# Mutational analysis of a nanobody designed against a Nitrospirota DUF488 protein

The target is a DUF488 domain-containing protein from Nitrospirota, and the binder is a nanobody (VHH).

Target sequence: MRLITRSFDNIPPEDQGYTVYAISTTKPQRYRDVTILWLFVPTYDAQIEYNKTKDSNKLNERMITILKHRASAIEDWVKSNSNAKICLVCWENLASCHRKLVADAIREAGEKAGVSVIVDIG

Starting nanobody: QVQLVETGGGLVQPGGSLRLSCTASGFISSNQIITWYRQAPGKQRELVAVILGANGEKNYTDSVRGRFTISRDNTKNMVYLQMNSLKPEDTAVYYCNVDGSESWGQGTQVTVSS

This is the structural model for those sequences.
């Protein structure tokens, strides 16, 4: 599995063969057709809390717990996509922490499943 | 990939109820995340509800929260959308889908009109 993470401004060209998923509930208008992968989207309560407070550290704490609760589903997803090239995208402002936590969860799931995961966090 | 078919749409009066069904052509794992989307004429397809994995975590768009309930019956391989207190603004074609799928069914029409 080849995994990259990017902001919406840095989606790779189509000829690189990445399947692109958004991991945010909202998308820029020009990317409205990008499929959301809900497996990696924060819970409603976490989104509401972040929107009100802008507290990235608290969102990160919530995301660690969320991804732990979803660990079995993430492992199944990694097995089903073991030969895939995947780009996960979200807003630039969420980039440094949310995408890294998601990438780390995918890497851990790959280790448990015996799937090689090559990761490039952007 | 599992193919999903939507049923249960119809014409109802404001304040009425409908239950939509999402039927799989094959097995739905308890770990698979199922979504409901809707599209009104001239509008973008929008999220309605999602049921995430075996823990039964659910999410809703704000306009339906408290009125709509997503559920799944793993013994029947069925996902449901119970729609209560329907409003004219809920008029749309409703779609169910597997999380991350780019393949959409025909949907089921819901029309709320007095």
């Amino acid at each position: 599995m080849r995994l990259i993470t990017r902001s919406f401004d840095n989606i790779p060209p189509e000829d690189q063969g990445y399947t692109v998923y958004a991991i945010s509930t909202t998308k820029p208008q020009r990317y409205r057709d990008v499929t959301i992968l809900w497996l990696f989207v924060p819970t409603y309560d976490a989104q509401i809390e972040y929107n009100k407070t802008k507290d990235s550290n608290k969102l990160n704490e919530r995301m660690i717990t969320i991804l732990k609760h979803r660990a079995s589903a993430i492992e199944d997803w990694v097995k089903s996509n073991s030969n895939a090239k995947i780009c996960l995208v979200c807003w630039e402002n969420l980039a440094s922490c949310h995408r890294k936590l998601v990438a780390d969860a995918i890497r851990e799931a790959g280790e448990k499943a015996g799937v090689s995961v090559i990761v490039d966090i952007g | 990939q599992v193919q999903l078919v939507e049923t249960g749409g119809g014409l109802v009066q404001p304040g009425g109820s409908l239950r939509l069904s999402c039927t799989a052509s094959g097995f739905i794992s308890s770990n698979q995340i199922i979504t409901w989307y809707r599209q009104a004429p001239g509008k973008q397809r929008e999220l309605v509800a999602v049921i995430l994995g075996a823990n039964g975590e659910k999410n809703y768009t704000d306009s339906v929260r408290g009125r709509f309930t997503i559920s799944r019956d793993n013994t029947k391989n069925m996902v449901y959308l119970q729609m209560n207190s329907l409003k004219p603004e809920d008029t749309a074609v409703y779609y169910c889908n597997v999380d991350g799928s780019e393949s959409w069914g025909q949907g089921t029409q819901v029309t709320v009109s007095s």

The target site spans a loop containing Thr35 through Leu39, the nearby Tyr21 and Tyr44, and a helical face running from His69 to Asn81. All structures and binding effects here come from computation, not measurement. Numbering is sequential along each chain rather than by an antibody scheme, and every mutation is in the binder.

## 1. G56A and N59Y

In CDR2, Gly56 has no stable target contact, while Asn59 rests against target Tyr44. Predicted binding after G56A and N59Y is stronger, and the mutant becomes the running best.

Ala56 also stays clear of the target, but Tyr59 reaches target Thr25, Trp38 and Tyr44, and binder Gln44 gains a hydrogen bond to target Asp33. The larger ring probably suits this aromatic patch, although neither mutation is tested alone.

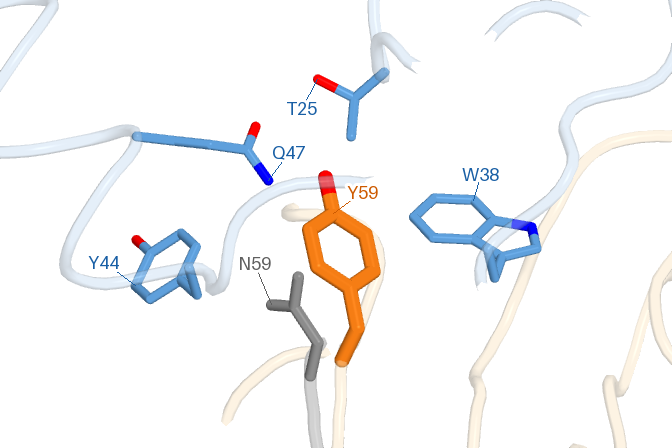
N59Y near target Thr25, Trp38 and Tyr44, with the old side chain gray, the new one orange and target residues blue. In every panel, a dashed line is a polar contact in that particular model; only those that persist from model to model count as bonds in the text.

## 2. T35Y and D99S

Thr35 in CDR1 grazes target Trp38. Asp99 in CDR3 lies against target Leu37 and Trp38 and hydrogen-bonds to the backbone of Trp38 and Leu39. With T35Y and D99S, the binder is expected to bind much less strongly.

No reliable pose emerges. Tyrosine may crowd the target loop, or serine may be too short to reach its backbone.

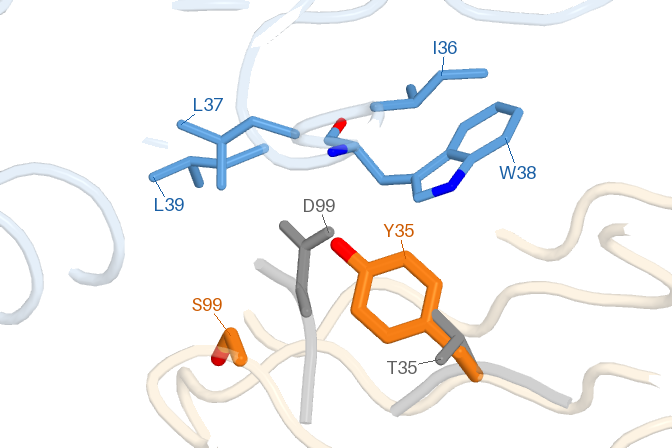
D99S and T35Y laid onto the earlier pose beside target Ile36 through Leu39.

## 3. I33V and E57G

Ile33 in CDR1 contacts target Trp38 and Leu39. Glu57 in CDR2 touches target Thr43 and forms a salt bridge with Arg70. The predicted affinity conferred by I33V and E57G falls far below that of the running best.

The mutant cannot be placed with confidence. Valine only trims a methyl group, whereas glycine removes the charge facing target Arg70, making E57G the likelier cause.

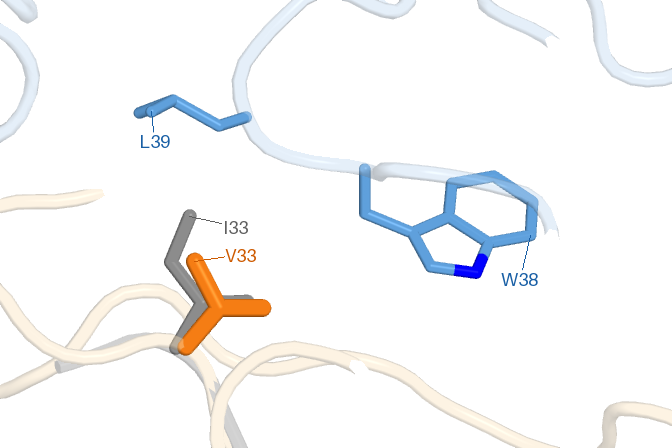
I33V laid onto the earlier pose beside target Trp38 and Leu39.

## 4. S29Y and T35V

In CDR1, Ser29 brushes target Asp76, and Thr35 lightly touches target Trp38. Modelled binding after S29Y and T35V is much weaker.

Tyr29 finds no lasting partner, Val35 retains a marginal contact with target Trp38, and binder Asn31 loses its hydrogen bond and packing with target Ser72. These small shifts do not fully explain so large a drop.

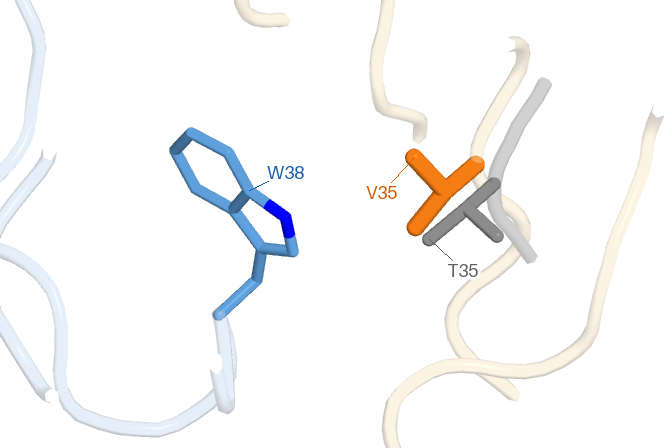
T35V beside target Trp38.

## 5. D99N and G100Y

In CDR3, Asp99 engages target Leu37 through Leu39, while Gly100 offers only a backbone hydrogen bond to target Tyr21. Carrying D99N and G100Y, the binder is predicted to bind much more strongly, and this mutant becomes the running best.

The pose shifts. Tyr100 keeps the backbone bond, settles against target Tyr21, Thr35 and Leu37, and hydrogen-bonds to the backbone of Ile36 and Trp38. Asn99 turns to the target helix, bonding to Asp76 and Ser80, contacting Trp77 and reaching Asn81 through its backbone. Binder Asn31 gives up its hydrogen bonds to that helix.

The mutations plausibly cooperate: tyrosine takes over the loop, while neutral asparagine can approach target Asp76, which would repel aspartate.

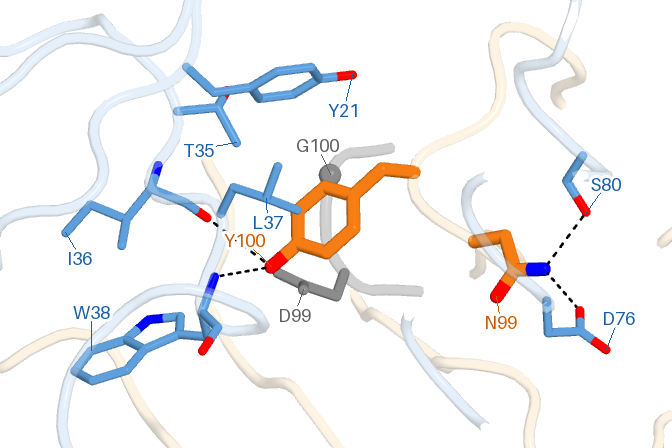
G100Y and D99N among target Tyr21, Thr35 through Trp38, Asp76 and Ser80.

## 6. I33P and E57S

Ile33 now sits against target Leu39 and Trp77, and Glu57 pairs with target Arg70. The computed affinity with I33P and E57S trails that of the running best by a wide margin.

The binder adopts a different pose, with Pro33 skimming target Leu37 and Ser57 making no stable contact. Loss of the salt bridge may contribute, as may proline's constraint on the CDR1 backbone.

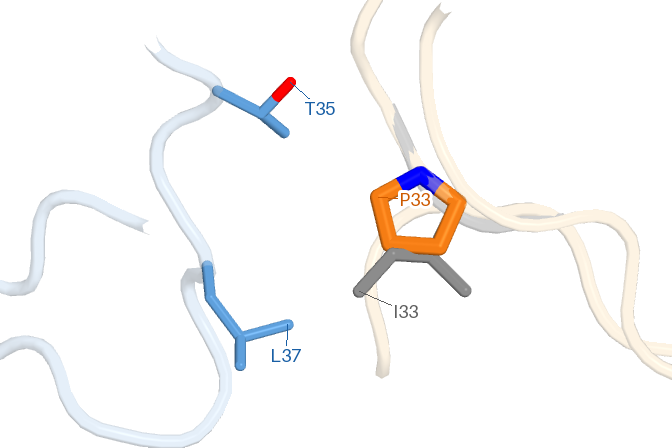
I33P near target Thr35 and Leu37, with the old binder laid onto the new pose.

## 7. E57Q and Y100F

Glu57 pairs with target Arg70, while Tyr100 contacts target Tyr21, Thr35 and Leu37 and bonds to the loop backbone. Predicted binding after E57Q and Y100F is far weaker.

The model finds no dependable pose. Both mutations roughly preserve shape, which suggests that the glutamate charge, the tyrosine hydroxyl or both matter.

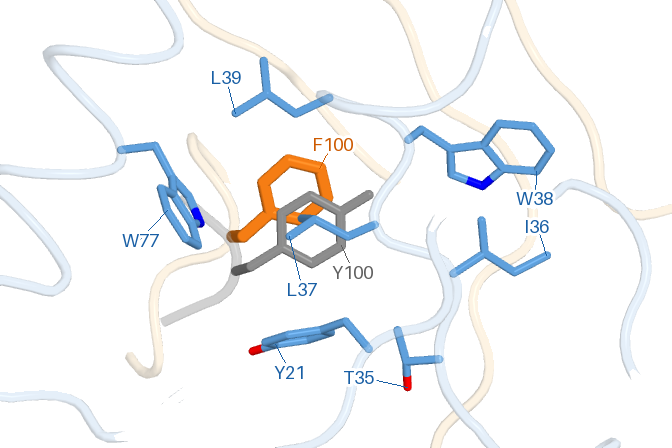
Y100F with target Tyr21, Thr35 through Leu39, and Trp77.

## 8. Q32A and I33V

In CDR1, Gln32 makes slight contact with target Asp76, and Ile33 meets target Leu39 and Trp77. With Q32A and I33V, the binder is expected to bind more strongly, and the mutant becomes the running best.

Ala32 still grazes target Asp76, Val33 keeps Leu39 but loses Trp77, and binder Ser29 gains a hydrogen bond to target Asp76. Smaller side chains may let CDR1 settle better against the helix. Valine's acceptance here also points toward E57G as the problem in mutant 3, although the background differs.

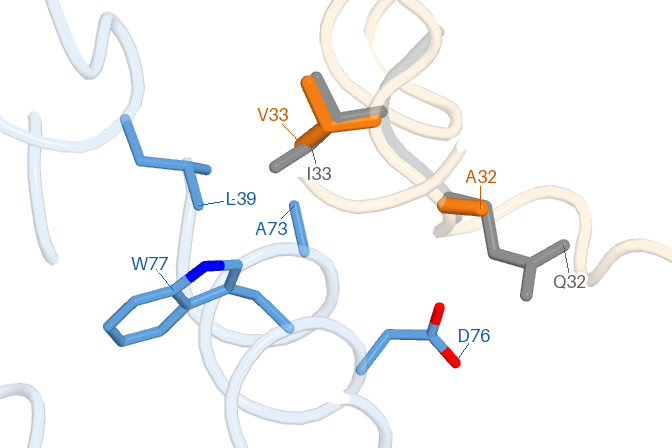
I33V and Q32A near target Leu39, Ala73, Asp76 and Trp77.

## 9. Y59N and Y100S

Tyr59 now contacts target Trp38, Thr43 and Tyr44 and hydrogen-bonds to Arg70. Tyr100 spans target Tyr21 and the loop. The predicted affinity conferred by Y59N and Y100S is far below that of the running best.

Asn59 touches only target Tyr44, and Ser100 retains only a bond to the target Ile36 backbone. Binder Asn99 also loses target Asp76 and Trp77. Small polar side chains apparently cannot replace the rings' broad packing.

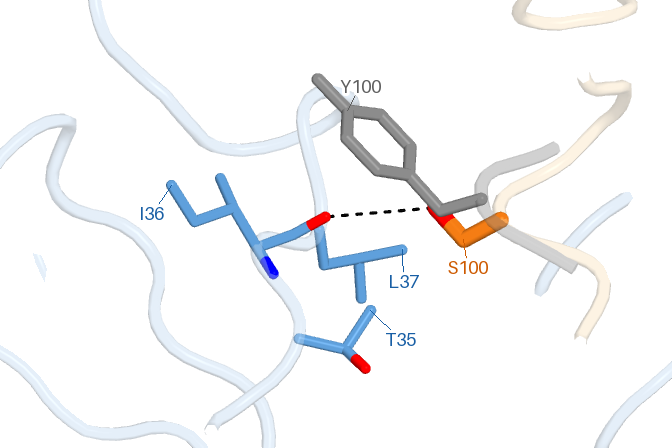
Y100S near target Thr35, Ile36 and Leu37, with the old binder laid onto the new pose.

## 10. Y59R and Y100F

Tyr59 and Tyr100 each combine ring packing with hydrogen bonding, to target Arg70 and the loop backbone respectively. Computed binding after Y59R and Y100F is much weaker.

Arg59 contacts target Trp38 and bonds to the Pro42 backbone, but brings positive charge near Arg70. Phe100 keeps the backbone bond to target Tyr21 and lies against Leu37 through Leu39, yet has no hydroxyl for the loop backbone. Either change could account for the decline.

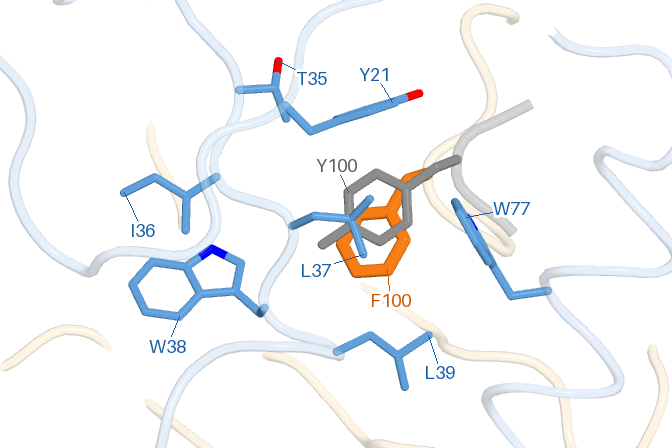
Y100F alongside target Tyr21, Thr35 through Leu39, and Trp77.

## 11. V33G and V50L

Val33 touches target Leu39, and Val50 in CDR2 rests against target Trp38. With V33G and V50L, the binder is predicted to bind far less strongly.

No trustworthy pose results. Glycine may leave a gap beside target Leu39, while the longer leucine may crowd Trp38.

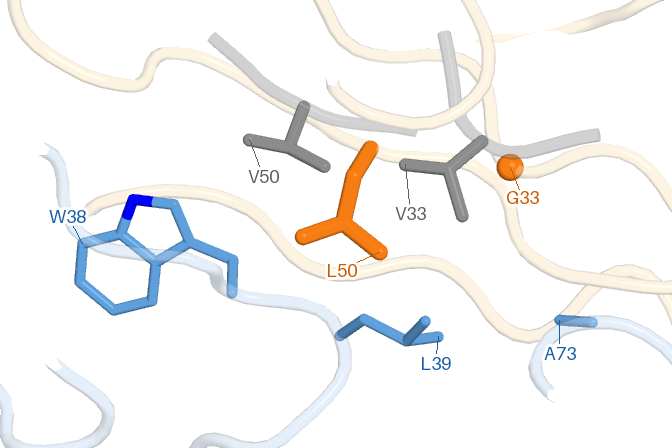
V50L and V33G near target Trp38, Leu39 and Ala73.

## 12. Y59E and Y100K

Tyr59 adjoins target Trp38, Thr43, Tyr44 and Arg70, while Tyr100 covers target Tyr21, Thr35 and Leu37. The modelled affinity with Y59E and Y100K falls well short of that of the running best.

Glu59 keeps target Trp38 and Thr43 but forms no salt bridge with Arg70. Lys100 leaves the loop for target Ser80, which binder Asn99 no longer contacts. Flexible, charged side chains seem poorly suited to these largely uncharged surfaces.

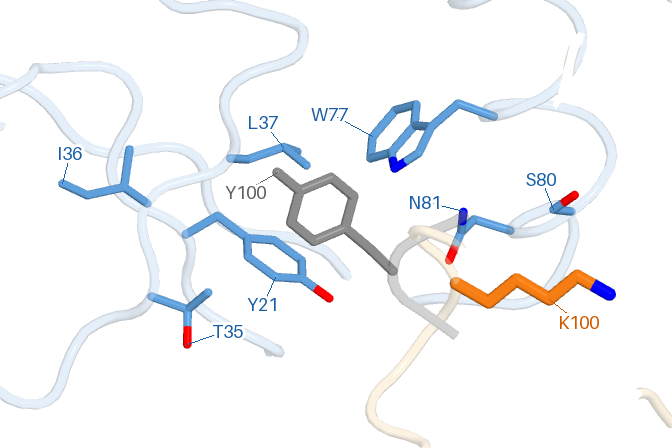
Y100K with target Tyr21, Thr35 through Leu37, Trp77, Ser80 and Asn81.

## 13. L52I and Y100P

Leu52 in CDR2 contacts target Trp38, Leu39 and Arg70, and Tyr100 bonds to target Tyr21, Ile36 and Trp38. Predicted binding after L52I and Y100P is weaker.

The pose shifts, and Ile52 retains only target Arg70. Pro100 lies against target Tyr21 and Leu37 without hydrogen bonding. Binder Asn31 regains bonds to target Ser72 and Asp76, which may cushion the loss.

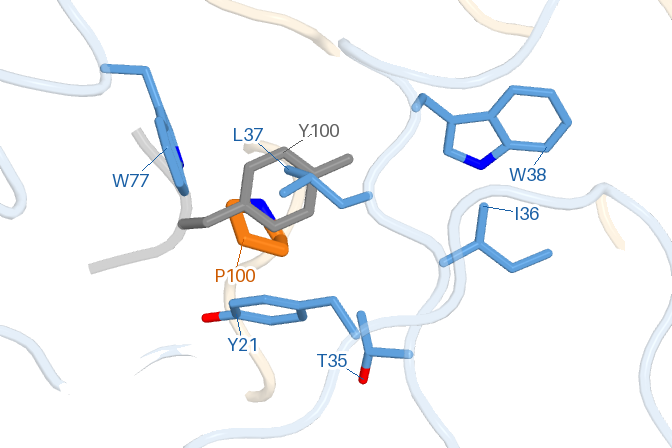
Y100P with target Tyr21, Thr35 through Trp38, and Trp77.

## 14. Y59N and Y100G

Tyr59 and Tyr100 engage the target loop around Trp38, and these mutations restore the starting residues. With Y59N and Y100G, the binder is expected to bind much less strongly.

Asn59 touches only target Trp38, and Gly100 keeps just its backbone bond to target Tyr21. Binder Asn99 retains its helix contacts, suggesting that they cannot make up for losing both rings.

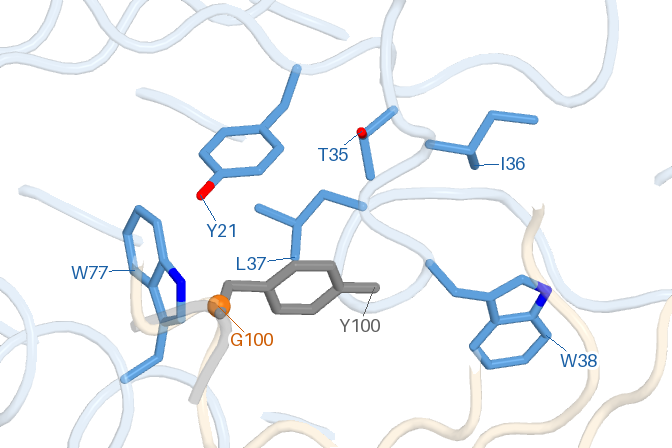
Y100G beside target Tyr21, Thr35 through Trp38, and Trp77.

## 15. L52I and N99Q

Leu52 meets target Trp38, Leu39 and Arg70, while Asn99 bonds to target Asp76, Ser80 and Asn81. The predicted affinity conferred by L52I and N99Q lags far behind that of the running best.

Ile52 loses target Leu39, and binder Tyr59 loses its bond to target Arg70. Gln99 leaves the helix to contact target Leu37 and bond to the Ile36 and Trp38 backbone. The longer amide may fit the helix poorly and compete with binder Tyr100 for the loop.

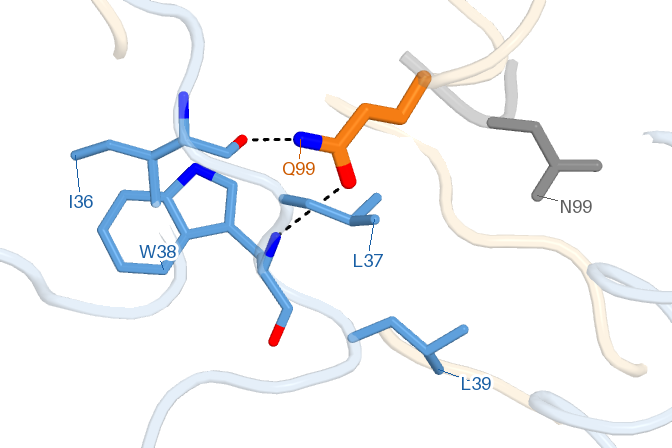
N99Q near target Ile36 through Leu39, with the old binder laid onto the new pose.

## 16. N31K and E57F

Asn31 in CDR1 lies against target Ser72 and Asp76, and Glu57 pairs with target Arg70. Modelled binding after N31K and E57F is far weaker.

The pose becomes uncertain. Phenylalanine cannot form the salt bridge, and any attraction between lysine and target Asp76 apparently fails to compensate.

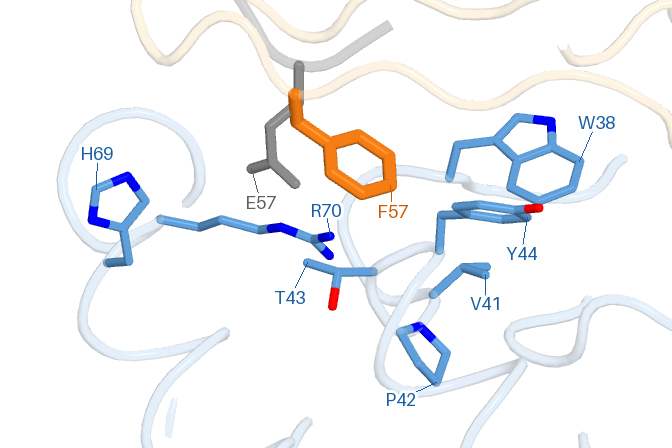
E57F near target Trp38, Val41 through Tyr44, His69 and Arg70.

## 17. A32R and E57Q

Ala32 is in slight contact with target Asp76, and Glu57 is salt-bridged to target Arg70. With A32R and E57Q, the binder is predicted to bind much less strongly.

No convincing pose is found. Arginine may crowd CDR1, but the missing charge at position 57 is a suspect shared with earlier mutants.

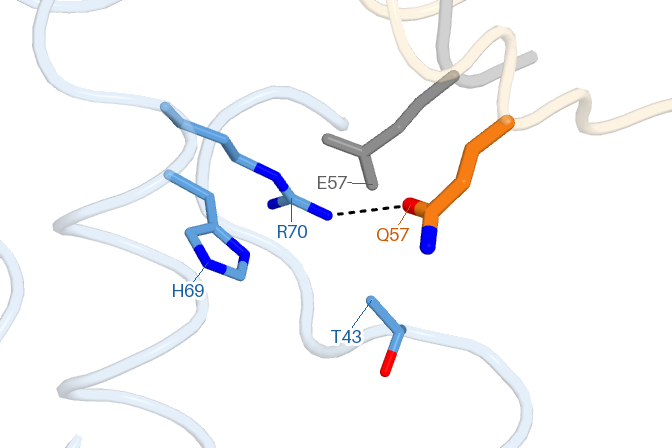
E57Q near target Thr43, His69 and Arg70.

## Overall best design

Mutant 8 is the best overall, carrying Q32A, I33V, G56A, N59Y, D99N and G100Y. Its interface is modelled with confidence, and its predicted binding is far stronger than that of the starting nanobody.

Final sequence: QVQLVETGGGLVQPGGSLRLSCTASGFISSNAVITWYRQAPGKQRELVAVILGANAEKYYTDSVRGRFTISRDNTKNMVYLQMNSLKPEDTAVYYCNVNYSESWGQGTQVTVSS

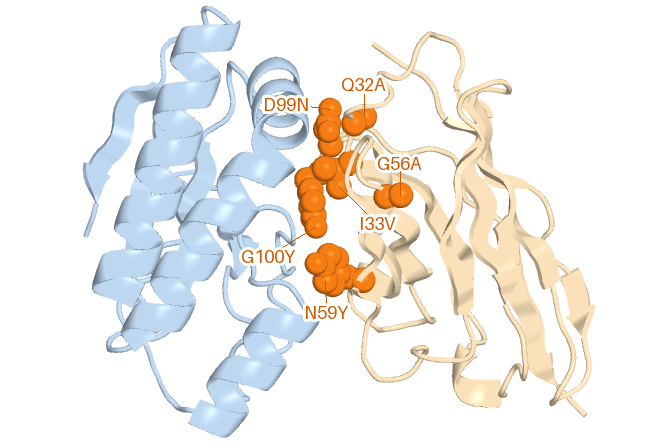
The final complex, with the target pale blue, the binder pale orange and side chains that differ from the start as orange spheres.

## What the target wants from a binder

The predictions favor tyrosine at binder positions 59 and 100, where a ring and a hydroxyl can serve together. Tyr59 covers target Trp38, Thr43 and Tyr44 and bonds to Arg70, while Tyr100 covers target Tyr21, Thr35 and Leu37 and bonds to the loop backbone. They also favor a short, neutral amide at position 99, facing target Asp76 and Ser80, and glutamate at position 57, opposite target Arg70.

Around these anchors, the preferred design has aliphatic Val33, Val50 and Leu52 against target Trp38 and Leu39, and compact Ser29, Asn31 and Ala32 beside the target helix.

The predictions disfavor removing the charge at position 57, replacing Tyr100 or Tyr59, lengthening Asn99, and putting bulky residues, glycine or proline at the CDR1 positions where they were tried. Because every mutant pairs two mutations, these preferences for individual positions remain inferences.